User: An arginine sits near the end of a helix at this site on the C-terminal domain of a Parabacteroides FecR protein. How does a minibinder fit around it?

Target: MRIDPYKWYAWKDGALVFWDDPLECVFKKIGQTFNVDIILKDTDIAHQLYRTTFRQESLDEILCLLRLTAPIRYEYSNRKVDASSL

Starting binder: MSEREIEVEDISGYEDLEEVRRRVLRIAEEYRRGRRLRRVRRYSADEALEDARRLGKPGLYVLGEEGNELELAIAYRREGRWRVFEFEIEAERQ

Folding the sequences together gives this model.
């Protein structure tokens, strides 16, 4: 609702914008953008709000940056990301 | 107000991104608890990028504070290029 469909296609220009979005929603949008399955396995951090912008980062770089700024761990394999809190 | 402040004497120029990560996670935890940064040098995003490039090391930089939010940047190298990632941490969650 707050992000219209056009902003989803703006990542074609290298930008994904998050404004006080819960981490759960951040992962969901990333999964949709890159066409991968992302599973957040616990709820301890799911409600934590993020305000950030990803521009031209690859999925790998985005996940790395999220790991640097949130207390999470993740594994990527076969178009699937399993994430959990530390 | 000094009793409730985060003392950060050096939050730039780290050996690697794992050290940066540890500092970000600790600062975020303390900031959410209502602690504030003290004696912190402030950078623009461009200054943070230039500083990290000059040092050849990744870094964590404070861009500013506004209200209950701490603006931070991580400068890092990826695929031969220096980049800056800006993000915010919210404090004073009651």
């Amino acid at each position: 609702m707050r992000i219209d469909p056009y902003k989803w296609y703006a990542w074609k220009d290298g930008a994904l914008v998050f404004w006080d979005d819960p981490l759960e929603c951040v992962f969901k949008k990333i999964g949709q953008t890159f066409n991968v399955d992302i599973i957040l396995k616990d709820t301890d951090i799911a409600h934590q709000l993020y305000r950030t912008t990803f521009r031209q980062e690859s999925l790998d770089e985005i996940l790395c940056l999220l790991r640097l700024t949130a207390p999470i761990r993740y594994e990527y394999s076969n178009r699937k990301v399993d994430a959990s809190s530390l | 107000m000094s009793e409730r402040e985060i003392e950060v004497e050096d939050i730039s120029g780290y050996e690697d991104l794992e050290e940066v990560r540890r500092r970000v996670l600790r600062i975020a935890e303390e900031y959410r608890r209502g602690r504030r940064l003290r004696r912190v040098r402030r950078y623009s995003a461009d200054e943070a990028l230039e500083d990290a490039r000059r040092l050849g090391k990744p870094g964590l930089y404070v861009l500013g504070e506004e209200g209950n939010e701490l603006e931070l940047a991580i400068a890092y190298r990826r695929e031969g290029r220096w980049r800056v990632f800006e993000f915010e941490i919210e404090a004073e969650r009651q």

Reply: That arginine is the target's R67, next to nonpolar L68. Nearby are acidic D60 and E61 and a strand carrying R51 and T52. The binder covers them with a helix and two strands. All structures and outcomes here are computed, with each change judged from a predicted interface and nothing measured. Each trial is compared with the baseline, the best design so far.

User: What does R21L+R83Y do to the binder?

Reply: It is expected to hurt badly, and no reliable pose emerges. The binder's helical R21 hydrogen-bonds to the target's backbone at R67 and I72, while its strand residue R83 forms a salt bridge with target E61. Leucine cannot make those hydrogen bonds and tyrosine lacks the charge, so either loss could matter.

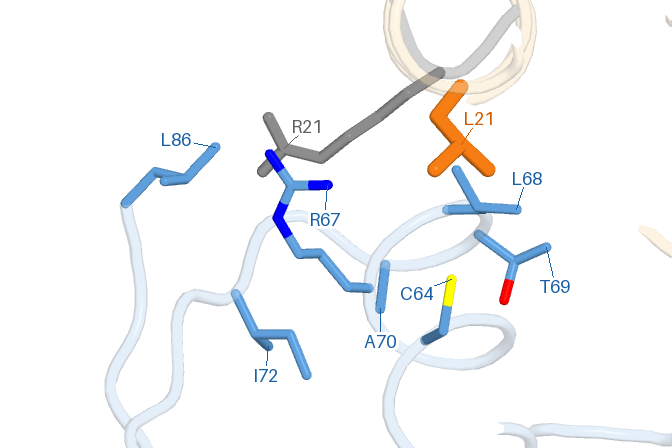
R21L is overlaid on the baseline pose near target R67, L68 and I72, with the old side chain gray, the new one orange and target residues blue. In every panel, a dashed line is a polar contact in that particular model; the description keeps to bonds found in a majority of the models.

User: And E18D+F85L+E90F?

Reply: This trial is expected to hurt. Binder D18 keeps the salt bridge to target R67, and F90 gains packing around target R51. But on the binder's strand, L85 reaches only target F54 and L65, where phenylalanine also covers T52 and T69. That shrinking footprint is a plausible cause.

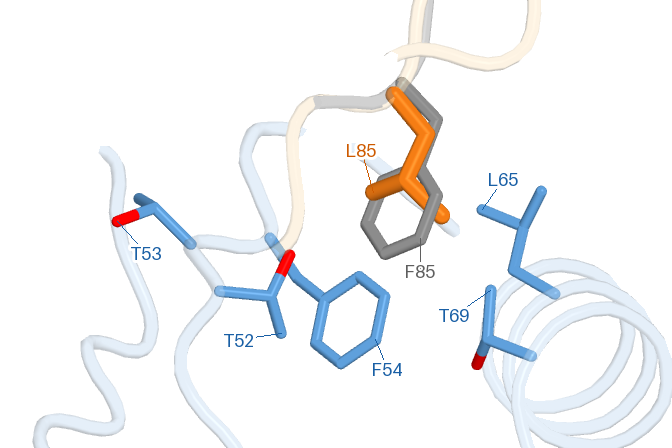
F85L is shown with target T52, F54, L65 and T69.

User: How about E18R+R83Q+E88R?

Reply: Expect it to hurt severely, with the binder's placement left uncertain. The original residues form salt bridges with target R67, E61 and R51, respectively. The changes neutralize one partner and set arginine against arginine at the others, probably spoiling the charge match.

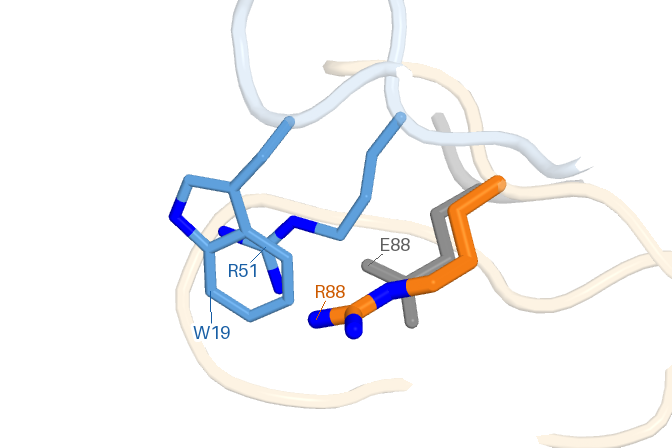
E88R is overlaid on the baseline pose beside target W19 and R51.

User: What about E18D+Y76K+F87L?

Reply: These are expected to hurt greatly, and no dependable pose results. The binder's strand residue Y76 hydrogen-bonds to target E61 and rests on L65, while its F87 touches target T69. Lysine could pair with E61, but losing both aromatic rings may cost too much packing.

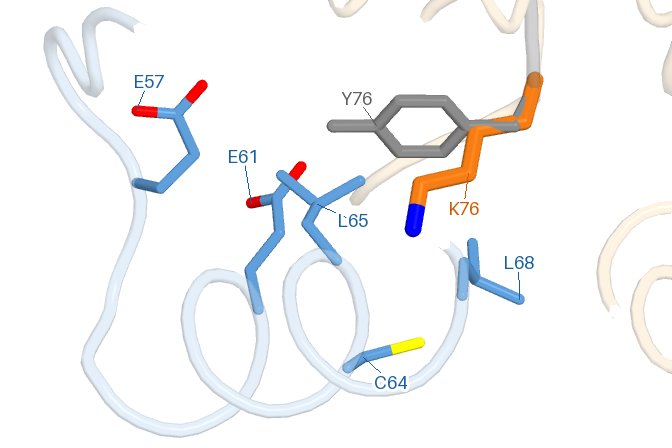
Y76K is overlaid on the baseline pose near target E61 and L65.

User: What happens with R32A+I74D?

Reply: It is expected to hurt heavily, again without a trustworthy pose. Binder R32 only grazes target Q48, whereas binder I74 lies against target L68. Putting a charge on that leucine seems the likelier problem.

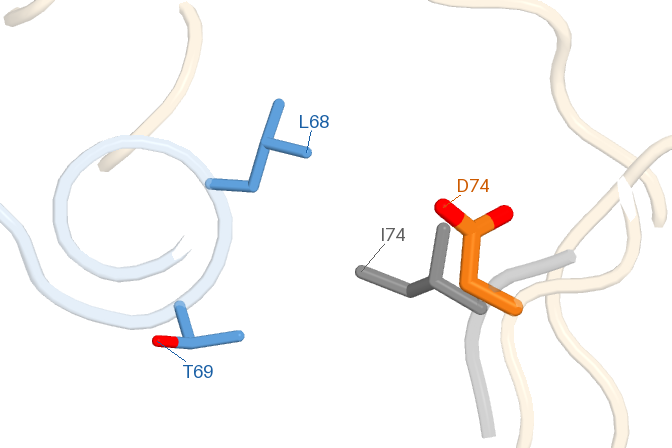
I74D is overlaid on the baseline pose beside target L68 and T69.

User: And E69T+R78W+R93E?

Reply: This combination is expected to help, and becomes the baseline. At binder strand position 78, tryptophan trades arginine's salt bridges for packing across target D60, E61 and C64, suggesting that coverage suits this patch despite its acidity. The binder's T69 hydrogen-bonds to target R51 in place of a salt bridge, and its E88 gains a backbone hydrogen bond there. Binder loop position 93 has no lasting contact either way. No single change can be credited.

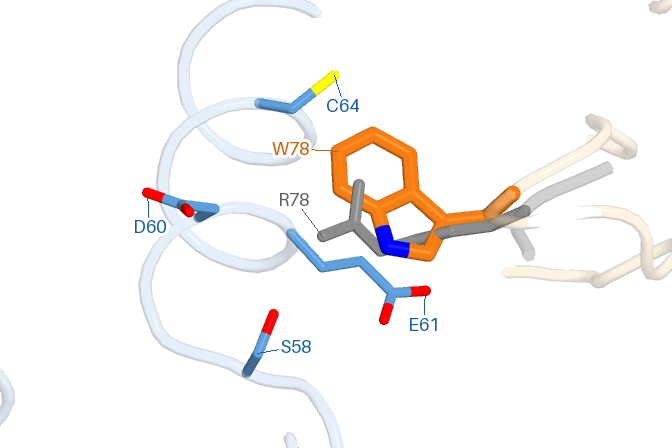
R78W is shown with target S58, D60, E61 and C64.

User: What does V24H+R77P+F87Q do?

Reply: It is expected to help, so all three are carried forward. Binder H24 settles against target T69, which valine only brushes, and binder Q87 reaches target Y50 as well as T69. Polar side chains may suit that threonine's surroundings. The binder's L25 also gains contact with it, though the binder's own T69 loses its hydrogen bond. Binder position 77 stays clear of the target.

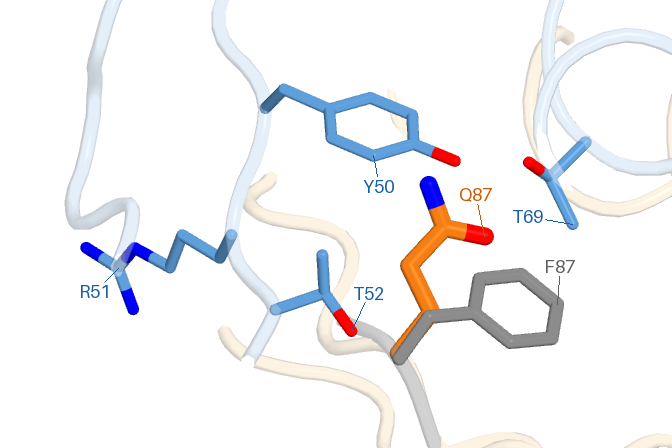
F87Q is shown with target Y50, R51, T52 and T69.

User: How does E18R+E88Y fare?

Reply: The pair is expected to hurt. Binder R18 loses contact with target R67. Binder Y88 keeps the backbone bond and packing at target R51, but cannot form the salt bridge. Lost charge pairing may be responsible.

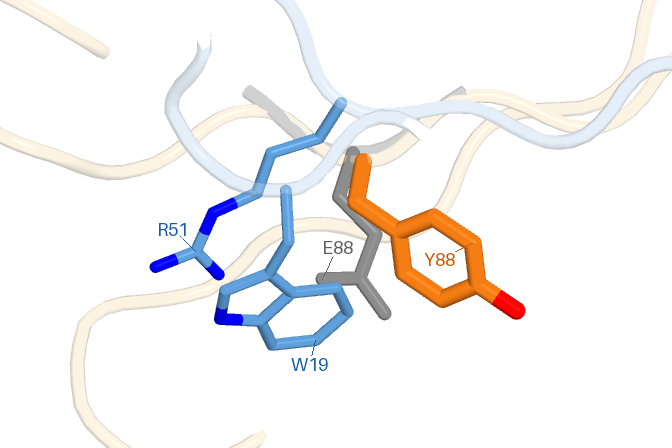
E88Y is shown with target W19 and R51.

User: And L25M+W78Y?

Reply: Together they are expected to hurt. On the binder's helix, M25 shifts from target T69 and A70 toward L86, keeping P71. Binder Y78 hydrogen-bonds to target S58 and D60 but leaves C64. The new bonds apparently do not repay the lost packing.

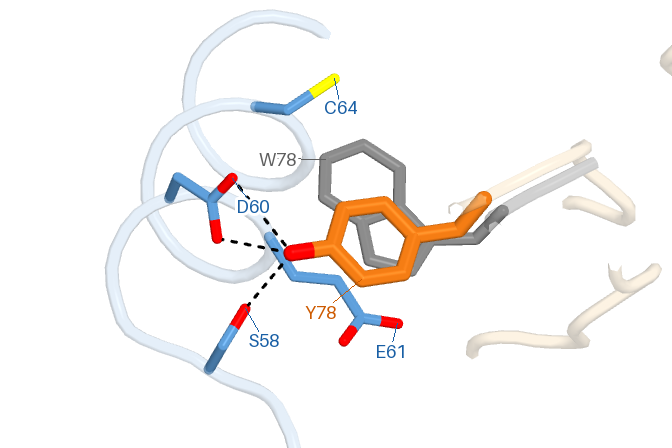
W78Y is shown with target S58, D60, E61 and C64.

User: What about R32K+E86V+E88F?

Reply: It is expected to make little difference, and the baseline stays. Binder K32 loosens a contact with target Q48, while V86 keeps its backbone hydrogen bond to target T52. Binder F88 gives up the salt bridge with target R51 but adds packing on W19, which may compensate.

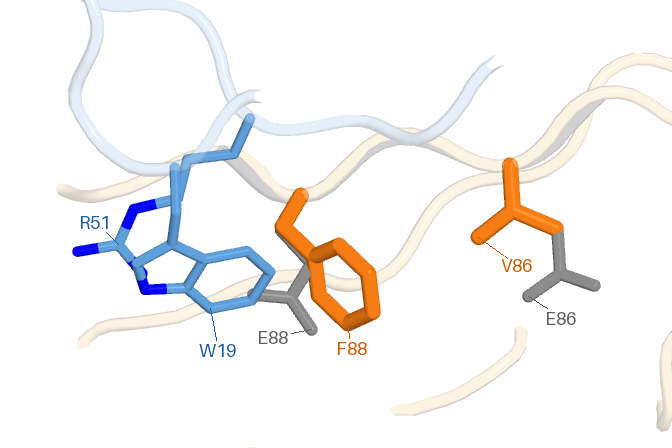
E88F and E86V are shown with target W19 and R51.

User: What comes of R21L+E86L?

Reply: This is expected to hurt a great deal. Binder L21 still touches target R67 and L68 but loses the hydrogen bonds at the helix end, where exposed backbone carbonyls typically welcome a donor. The backbone bonds from binder positions 86 and 88 to the target's strand also disappear, so both regions may contribute.

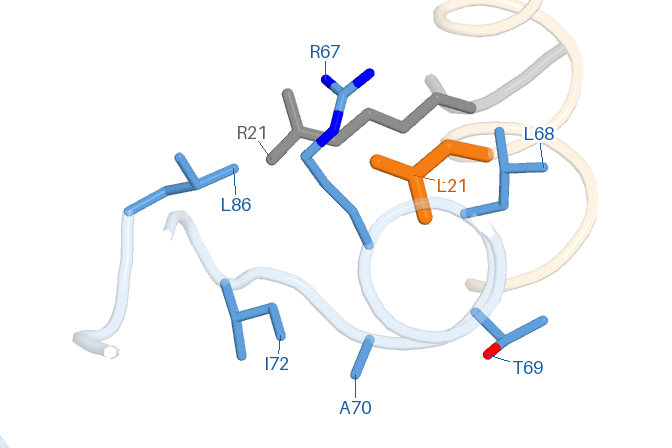
R21L is shown with target R67, L68 and I72.

User: And L17Y+R21Q+I74M?

Reply: They are expected to hurt sharply. Binder Y17 and M74 still lie against target L68. Binder Q21 bonds to the backbone of target R67 but no longer to I72, and binder E18 loses its salt bridge. Glutamine may be too short to replace arginine.

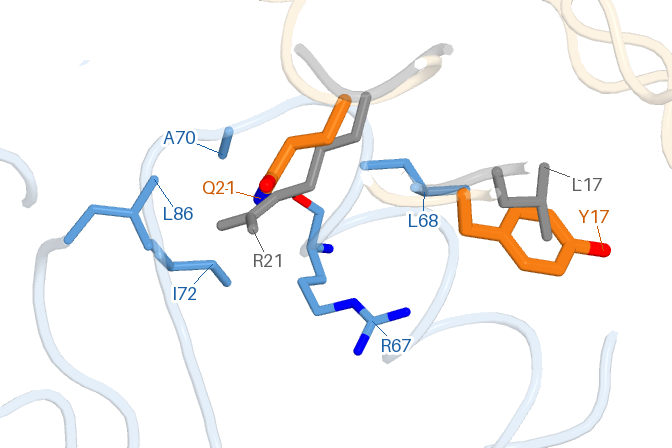
R21Q and L17Y are shown with target R67, L68 and I72.

User: How about L25V+E86D?

Reply: The expectation is that it hurts. Binder D86 preserves the backbone bond to target T52, but the shorter V25 only skims target T69, A70 and P71. Binder R21 also loses its bond to target I72, hinting that leucine helps seat the helix.

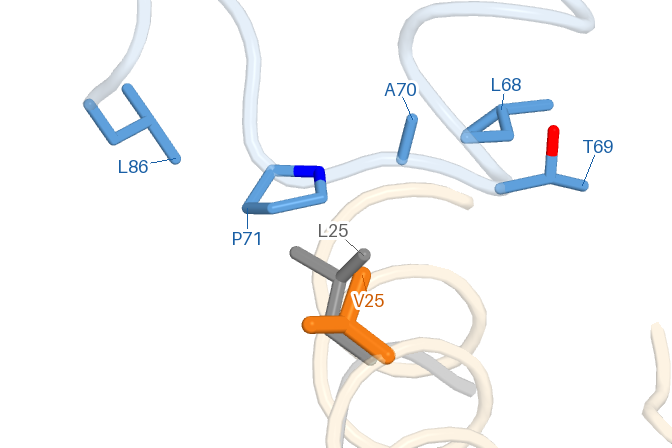
L25V is shown with target T69, A70 and P71.

User: What does L25H+I74V+W78F do?

Reply: It is expected to hurt substantially. Binder H25 gains hydrogen bonds to the target's backbone at L68 and A70 but leaves T69 and P71. Binder V74 hardly reaches target L68, and F78 covers only target E61. Thinner packing throughout probably outweighs the polar gains.

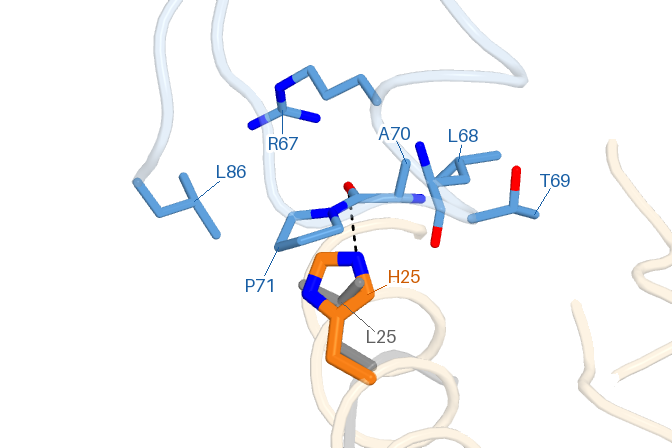
L25H is shown with target L68, T69, A70 and P71.

User: And F85V+Q87Y+E90Y?

Reply: This set is expected to hurt. Binder V85 retains only target L65, Y87 loses target Y50, and Y90 swaps a salt bridge with target R51 for packing that extends to L49. As with leucine, a smaller residue at binder position 85 seems to leave the surface underfilled.

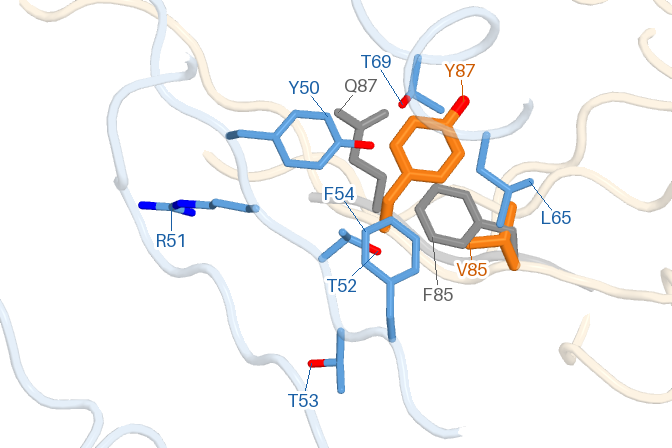
F85V and Q87Y are shown with target Y50, T52, F54, L65 and T69.

User: What about R21Q+Q87L?

Reply: It is expected to hurt markedly. Binder Q21 again misses the backbone of target I72, and L87 loses target Y50. Every replacement of binder R21 comes with a large setback, which suggests its reach matters, though it never changes alone.

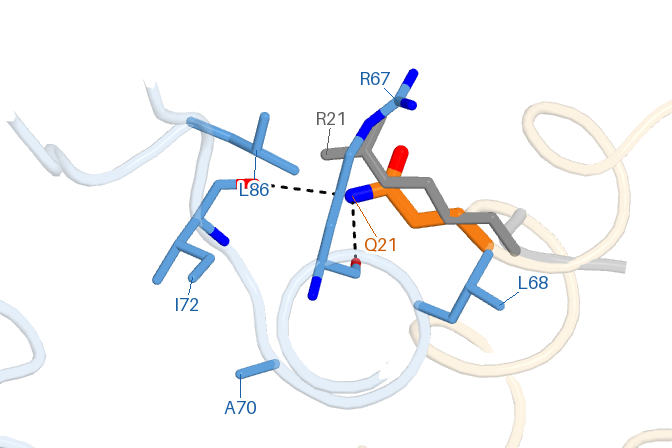
R21Q is shown with target R67, L68 and I72.

User: How does A28S+E90V fare?

Reply: It is expected to help, and becomes the baseline. Binder V90 keeps the packing on target R51 without the salt bridge, and no longer holds a negative charge near target D20. Relief of that repulsion may explain the gain. Binder position 28 has no stable contact before or after, though an indirect effect is possible.

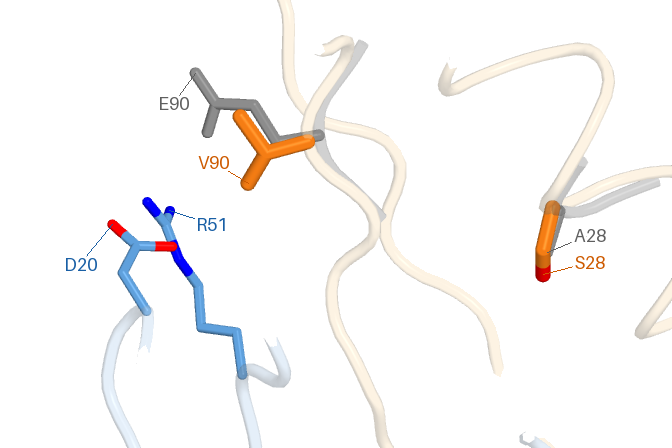
E90V and A28S are shown with target D20 and R51.

User: Which design comes out best?

Reply: That one, which carries V24H+A28S+E69T+R77P+R78W+F87Q+E90V+R93E. It is predicted to be far better than the start, with a confidently modelled interface.

Final binder: MSEREIEVEDISGYEDLEEVRRRHLRISEEYRRGRRLRRVRRYSADEALEDARRLGKPGLYVLGEEGNTLELAIAYPWEGRWRVFEQEIVAEEQ

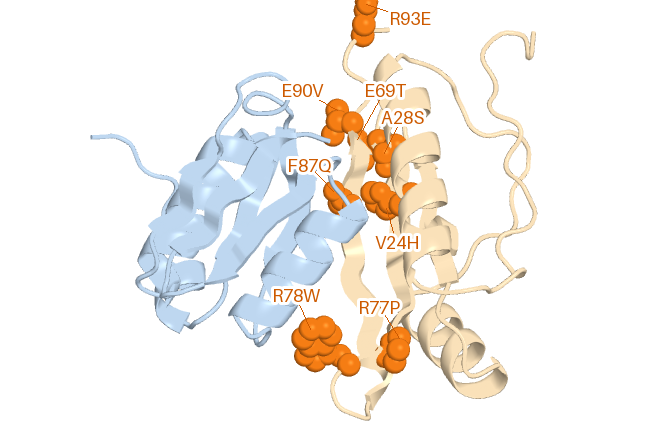
The final complex shows the target in pale blue and the binder in pale orange, with changed side chains as orange spheres.

User: So what does this target want from a binder?

Reply: Most evidence comes from combined changes, but the predictions favor a long hydrogen-bond donor, binder R21, at the backbone of target R67 and I72, with acidic E18 pairing with R67. They favor large rings at binder F85, over target F54 and L65, and at Y76 and W78, around target E61, where binder R83 adds a salt bridge. Binder L17 and L25 supply nonpolar packing along target L68 to P71, while H24 and Q87 fit beside target T69.

Along the target's strand, they favor backbone bonds from binder positions 86 and 88, with glutamate or phenylalanine at 88 and a neutral valine at 90. They disfavor replacing binder R21, shrinking the side chains at 25, 78 or 85, placing a charge against target L68, and pointing arginines from 18 or 88 at the target's own.